# A helical minibinder on the sheet of a YbjN domain

The surface this binder covers is a stretch of beta sheet and its adjoining loops on a YbjN domain-containing protein from Gammaproteobacteria. Tyrosines and aliphatic side chains make up the middle, with acidic patches on either side. The binder has 68 residues and lays its first helix across the sheet, while its second meets one acidic edge. All structures and outcomes here are computed, and no affinity is measured.

Target sequence: MKRLRPLLGLAAALTLAGCASTEADTAASPAANTNAEPVVLETGAQALVDGTSPEAILELARGYGSAELETDSEGDPMITGRINGTQYVVYFYGCEAGQSCREVQFVAAWAGTDMDMEGVNRWNEETRYGKAYIDHEGDPVLEFTVNLYKGVTRANLDDTIDWWKVAMTAFEERF

Starting binder: NPKPPEGTPEWKMMQDRYLKQRHFVQKRIKIGEDGLANPGDLSPEEIEQTKQYVAALKAKLAYREAAH

Backbone model:
């Protein structure tokens, strides 16, 4: 039995927030008399990204599937995403009042697998990306923590998210 | 291992991790509940399995709270 799980079967509960973002609200924008704001727009591959901009991280995550920016119960940013049908969450750690977070952690869990402690141990021994364990509910969990303190290049973070995709895919093949 | 003293950086790290893990379980519960509210093409058997999974998550959430 592969996966007969709410995580898959119920994944159709998409938050269709994709329509929300950059609608031109210029007609409603009272800030049309713009002053000379600093213009250093760091959108290139070498621009630094850190936990002060969850939106930049969200934009990169959206390159791998749907993703939405949310707030967790502690007031910290979080991202809910989906890659190849599998849902994951990005939690932000090391925050000061929900801001300037120092780390992010990707996490996914699977229900109804036959993976056991031996399989988890083998995964951790054989792979370099993604820590796995059996959680209190008996479900395998894959976690991947990324340090963002002092920033990483946008290209580096994009490659890191690609590694998360690789890790999720490889882990799923184990059950 | 004894828990670090409350308020220390080590305690805050453990508390932050606990709270995020709790939220992750809560999010899995909400996903299940939303699916039950709009089941789409789920069979009656799949609906029942989802109900049982959500109930199991809720019971284990209460256990984690009591053990914390």
């Amino acid at each position: 039995m592969k996966r007969l799980r709410p995580l898959l079967g119920l994944a159709a509960a998409l938050t269709l927030a994709g329509c929300a973002s950059t609608e031109a609200d210029t007609a409603a924008s009272p800030a049309a008399n713009t002053n000379a704001e600093p213009v250093v727009l760091e959108t290139g591959a070498q621009a630094l990204v850190d936990g002060t901009s969850p939106e930049a991280i969200l934009e990169l995550a959206r390159g791998y599937g749907s993703a939405e920016l949310e707030t967790d119960s502690e007031g910290d940013p979080m991202i809910t995403g989906r890659i190849n049908g599998t849902q994951y969450v990005v939690y932000f750690y090391g925050c000061e009042a929900g801001q300037s977070c120092r780390e992010v952690q990707f996490v996914a869990a699977w229900a109804g697998t036959d993976m056991d402690m031996e399989g988890v141990n083998r995964w951790n021994e054989e792979t370099r990306y993604g820590k796995a364990y059996i959680d209190h509910e008996g479900d395998p969990v894959l976690e991947f923590t990324v340090n963002l303190y002092k920033g990483v290049t946008r290209a580096n973070l994009d490659d890191t998210i690609d590694w998360w995709k690789v890790a999720m895919t490889a882990f799923e093949e184990r059950f | 291992n004894p828990k670090p003293p409350e308020g220390t950086p080590e305690w805050k790290m453990m508390q932050d991790r606990y709270l995020k893990q709790r939220h992750f379980v809560q999010k899995r519960i909400k996903i299940g509940e939303d699916g039950l509210a709009n089941p789409g093409d789920l069979s009656p058997e799949e609906i029942e399995q989802t109900k049982q999974y959500v109930a199991a998550l809720k019971a284990k959430l209460a256990y984690r709270e009591a053990a914390h």

Each step is made on the best design so far, the current lead, and judged against it.

## The first helix and the sheet

We begin with G to S at position 35, which leaves the predicted association about where it is in the starting design. Binder G35 only grazes target L10, and serine finds no lasting partner. Elsewhere, binder R17 loses its hydrogen bond to target Y133 and binder R64 its salt bridge to target E137, at no evident cost. The start remains the current lead.

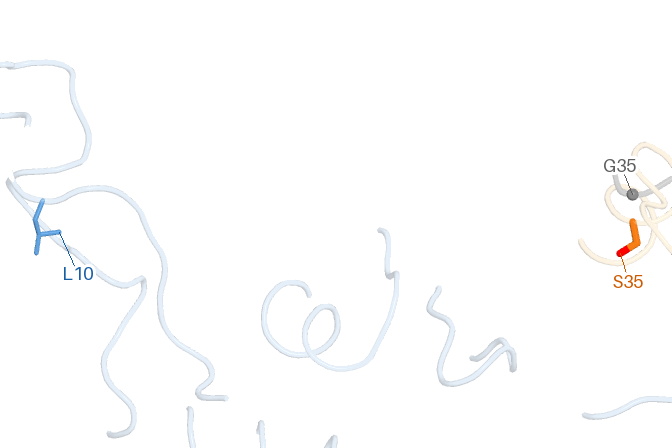
G to S at position 35 near target L10, with the old side chain in gray, the new one in orange and target residues in blue. The close-ups each come from a single predicted structure, whose polar contacts are dashed; a bond that most other predictions lack is treated as absent in the text.

The substitution R to I at position 17 compromises predicted affinity. Although close to the like charge of target K131, the arginine forms a salt bridge with target E143 and a hydrogen bond with Y133. The variant cannot be placed reliably, plausibly because isoleucine can make neither polar interaction. Arginine stays.

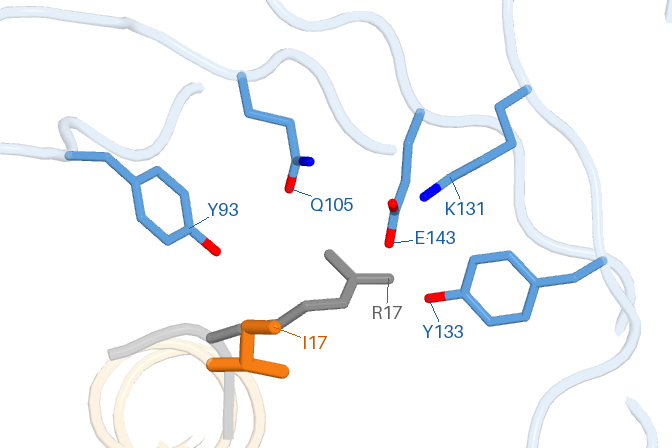
R to I at position 17, laid onto the earlier pose, with target Q105, K131, Y133 and E143.

With F to Q at position 24, modelled affinity sinks far below that of the current lead. The phenylalanine rests on target V89, Y91, V107, A108 and A109, the hydrophobic middle of the site, and its backbone hydrogen-bonds to Y91. No convincing complex emerges with glutamine. I infer that a flexible amide is a poor replacement for a ring covering so much nonpolar surface, and F24 is retained.

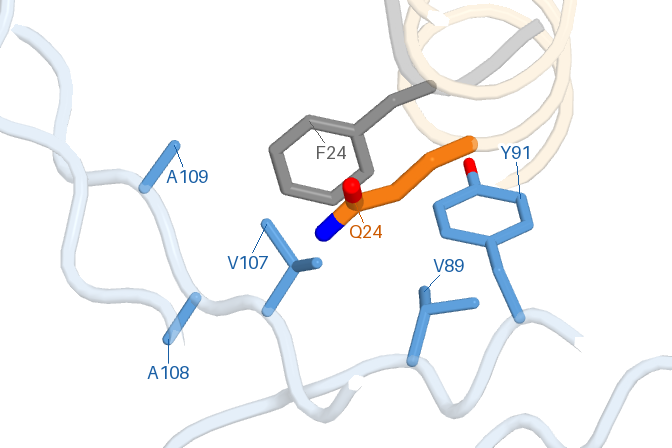
F to Q at position 24, with target V89, Y91, V107, A108 and A109.

## The edges of the sheet

For A to R at position 56, the short version is much better predicted binding. The alanine, on the second helix, has no consistent contact with the target. Arginine reaches the backbone of target E137 with a hydrogen bond and pairs with D139, so its length and charge appear to suit this acidic turn. Binder R17 also gains a hydrogen bond to target Q105, and binder V25 settles against target E137. This variant becomes the current lead.

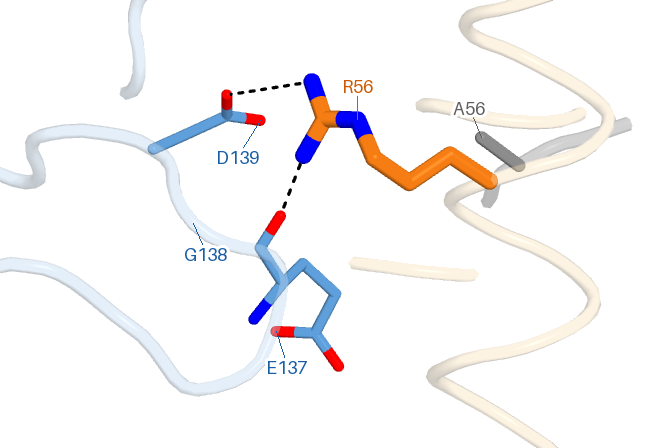
A to R at position 56, with target E137, G138 and D139.

I would flag D to L at position 16 as far looser in the prediction. The aspartate lies against target Y93, and although leucine might seem a natural neighbour for a tyrosine, the variant has no dependable placement. That contact alone does not explain so large a loss. The lead keeps D16.

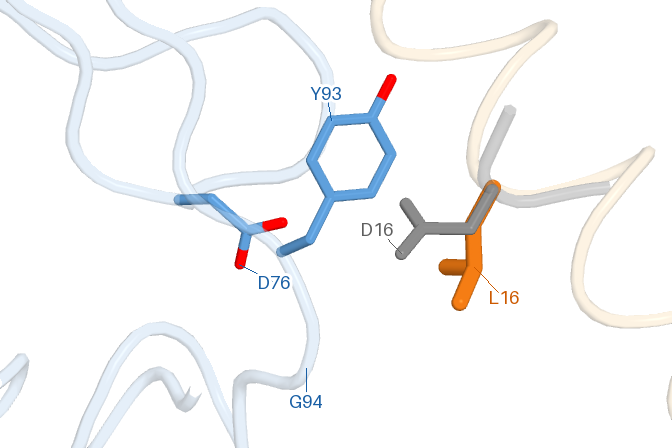
D to L at position 16, laid onto the earlier pose, with target D76, Y93 and G94.

On changing L to H at position 57, computed binding goes down sharply. In the current lead this leucine leans on target E137, while the histidine variant's position on the target is uncertain. A more polar, rigid ring may fit poorly beside the turn that binder R56 engages. Leucine stays.

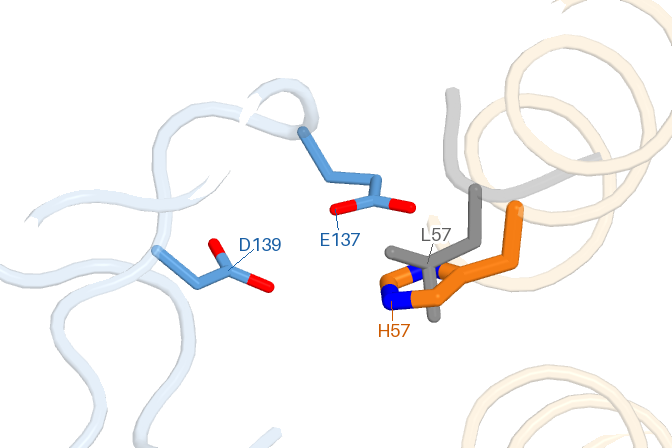
L to H at position 57, with target E137 and D139.

Relative to the current lead, K to Y at position 20 together with Y to N at position 53 greatly weakens the predicted association. Binder K20 forms salt bridges with target D72 and D76, lies along Y91 and Y93, and hydrogen-bonds to the backbone of F92. Binder Y53 touches target A111 and D139, hydrogen-bonding to the latter. The double variant cannot be modelled with confidence and is set aside. Losing the lysine's charge is a plausible cause, but this step cannot separate the two substitutions.

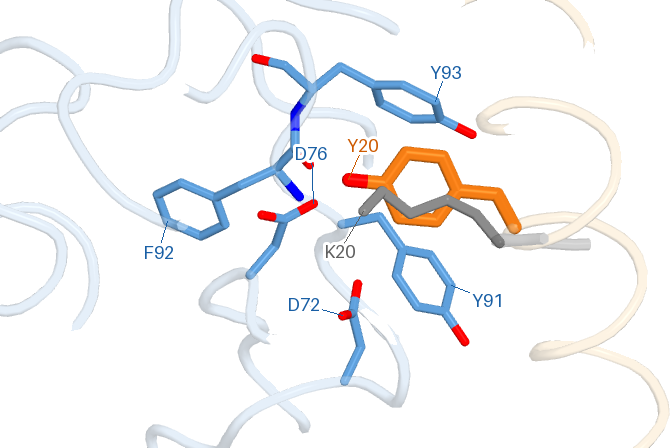
K to Y at position 20, laid onto the earlier pose, with target D72, D76, Y91, F92 and Y93.

## Along the first helix

Pairing V to L at position 25 with I to T at position 31 leaves predicted affinity about level. Binder V25 touches target E137 and binder I31 touches target L14, whereas neither replacement holds a contact. The binder shifts: its H23 trades target Y91 for the backbone of S73, its K27 packs against target E70, its K60 pairs with target D135, and its R17 lets go of target Q105. Gains and losses may cancel, and neither substitution is carried forward.

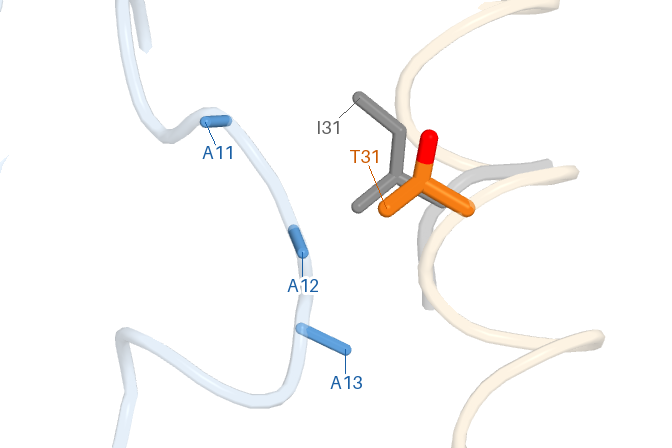
I to T at position 31, with the old binder laid onto the new pose near target A11, A12 and A13.

With R to N at position 17, expected affinity falls far below that of the current lead, where the arginine bonds to target Q105 and E143. The asparagine variant has no trustworthy pose and is dropped. Since both isoleucine and a short polar residue do worse, the position seems to need arginine's reach, its charge, or both.

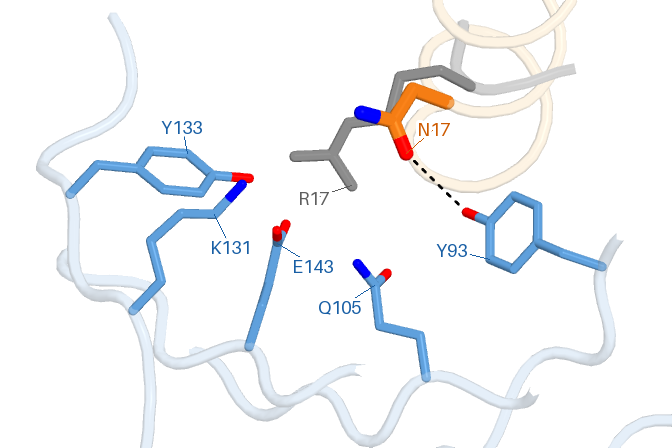
R to N at position 17, with target Q105, K131, Y133 and E143.

For M to K at position 13, the prediction in brief is much worse binding. The methionine has no persistent target contact and the variant cannot be reliably positioned, so the contacts offer no explanation. Methionine is kept.

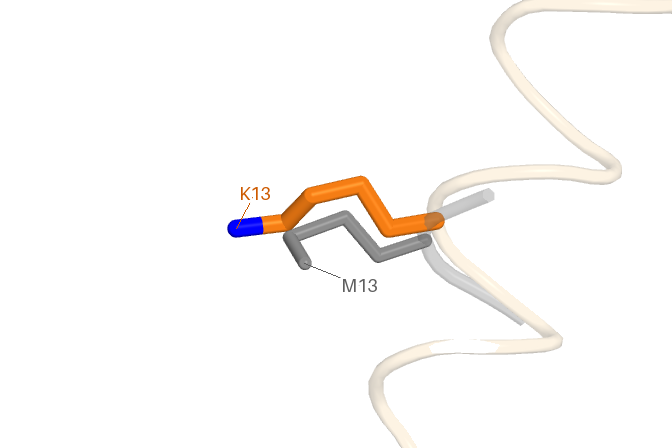
M to K at position 13, laid onto the earlier pose, with no target residue close enough to draw.

## The rim of the hydrophobic patch

K to L at position 27, combined with Y to N at position 53, registers as tighter than the current lead in the model. Binder K27 pairs with target E70 and lies over M78, T80 and V89, while leucine only brushes T80 and V89. Binder N53 gives up the tyrosine's contacts with target D139 and scarcely reaches A111. These thinner contacts do not account for the gain, and neither substitution can be credited alone. Both enter the current lead. That N53 is tolerated here points toward position 20 as the trouble in the earlier pair.

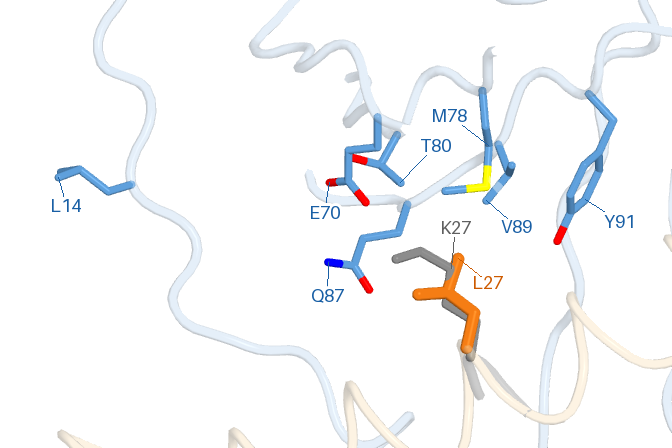
K to L at position 27, with target E70, M78, T80 and V89.

With H to K at position 23, predicted binding drops steeply. The histidine nestles among target D72, S73, M78 and Y91 and hydrogen-bonds to Y91. Lysine yields no well-defined complex, which suggests that a positive charge near target D72 cannot stand in for the ring's fit. Histidine stays.

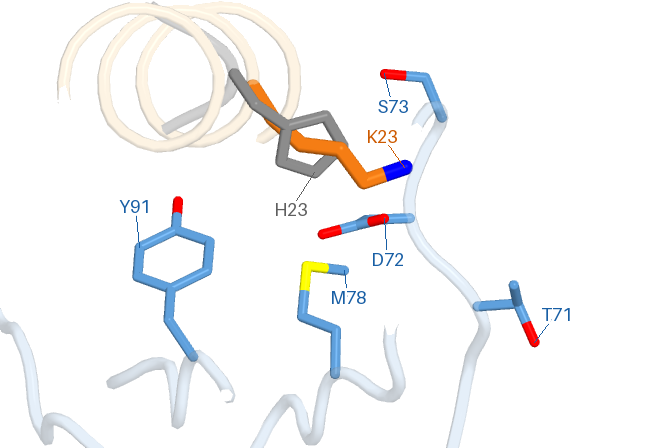
H to K at position 23, with target D72, S73, M78 and Y91.

## Around target H136 and E137

Compared with the current lead, K to G at position 60 strengthens the predicted association. The lysine rests on target E137 without forming a salt bridge, and glycine hardly meets it. The pose shifts, bringing binder Y63 against target H136 and easing binder D16 away from the like charge of target D76. Removing the side chain may let the binder seat itself better, even though glycine usually costs helix stability. G60 is carried forward.

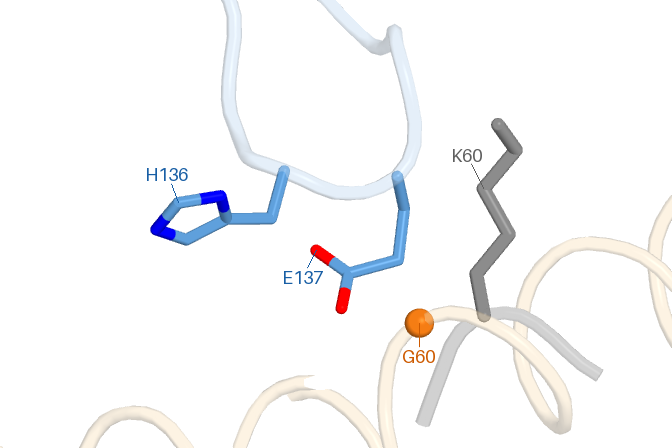
K to G at position 60, with target H136 and E137.

The combination of H to S at position 23 and V to K at position 25 reduces modelled affinity. Serine still touches target Y91 but loses the hydrogen bond and the histidine's other neighbours. Binder K25 gains a salt bridge to target E137 as binder R64 loses its own, so this may be merely an exchange of partners. Either substitution could be responsible, and neither is kept.

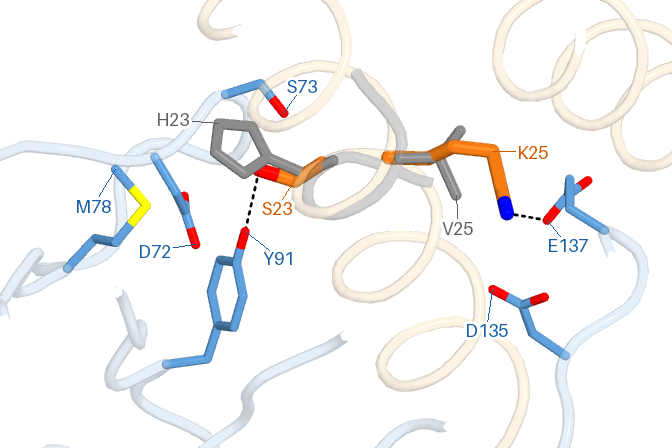
H to S at position 23 and V to K at position 25, with target D72, S73, M78, Y91 and E137.

With R to L at position 64, predicted affinity falls below that of the current lead. The arginine lies against target H136 and pairs with E137, while leucine holds on to neither. Binder Q21 also loses its hydrogen bond to target Y133, and binder V25 its contact with target E137. The arginine probably helps secure this edge, and it stays.

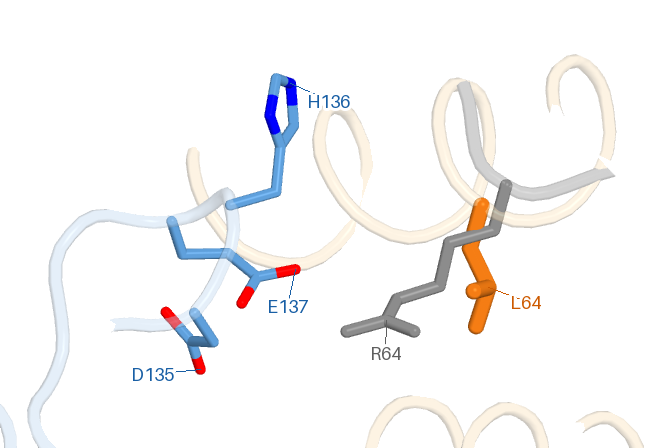
R to L at position 64, with target D135, H136 and E137.

## The whole interface

The best design overall carries K to L at position 27, Y to N at position 53, A to R at position 56 and K to G at position 60. It is predicted to bind far better than the start, with a confidently modelled interface.

Final binder: NPKPPEGTPEWKMMQDRYLKQRHFVQLRIKIGEDGLANPGDLSPEEIEQTKQNVARLKAGLAYREAAH

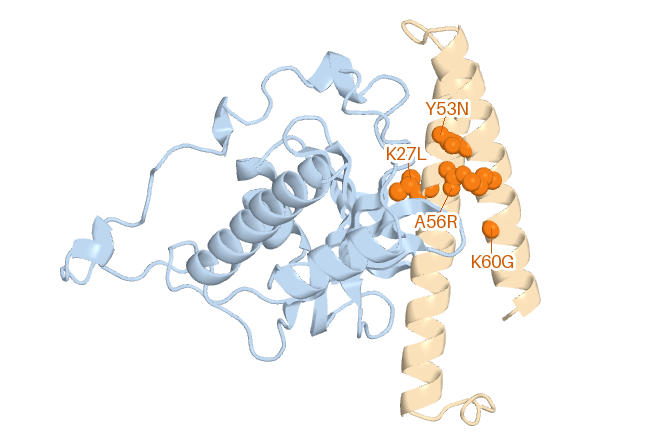
The whole final complex, with the target in pale blue, the binder in pale orange and side chains that differ from the start as orange spheres.

The predictions favor a first helix that sets an aromatic ring, F24, on the hydrophobic middle of the sheet, with H23 fitted against target Y91. Around these they favor long, positive side chains that reach the target's carboxylates: binder R17 for E143, K20 for D72 and D76, R56 for D139, and R64 for E137. Binder R22 and R28 also form salt bridges, though no step tests them.

Positive charge is not favored everywhere, since the best design does without the lysines at binder positions 27 and 60, and lysine fares badly at 13 and 23. The predictions also argue for keeping binder D16 and L57 despite their modest contacts, and against putting a polar amide at 24 or shorter, neutral side chains at 17 and 64.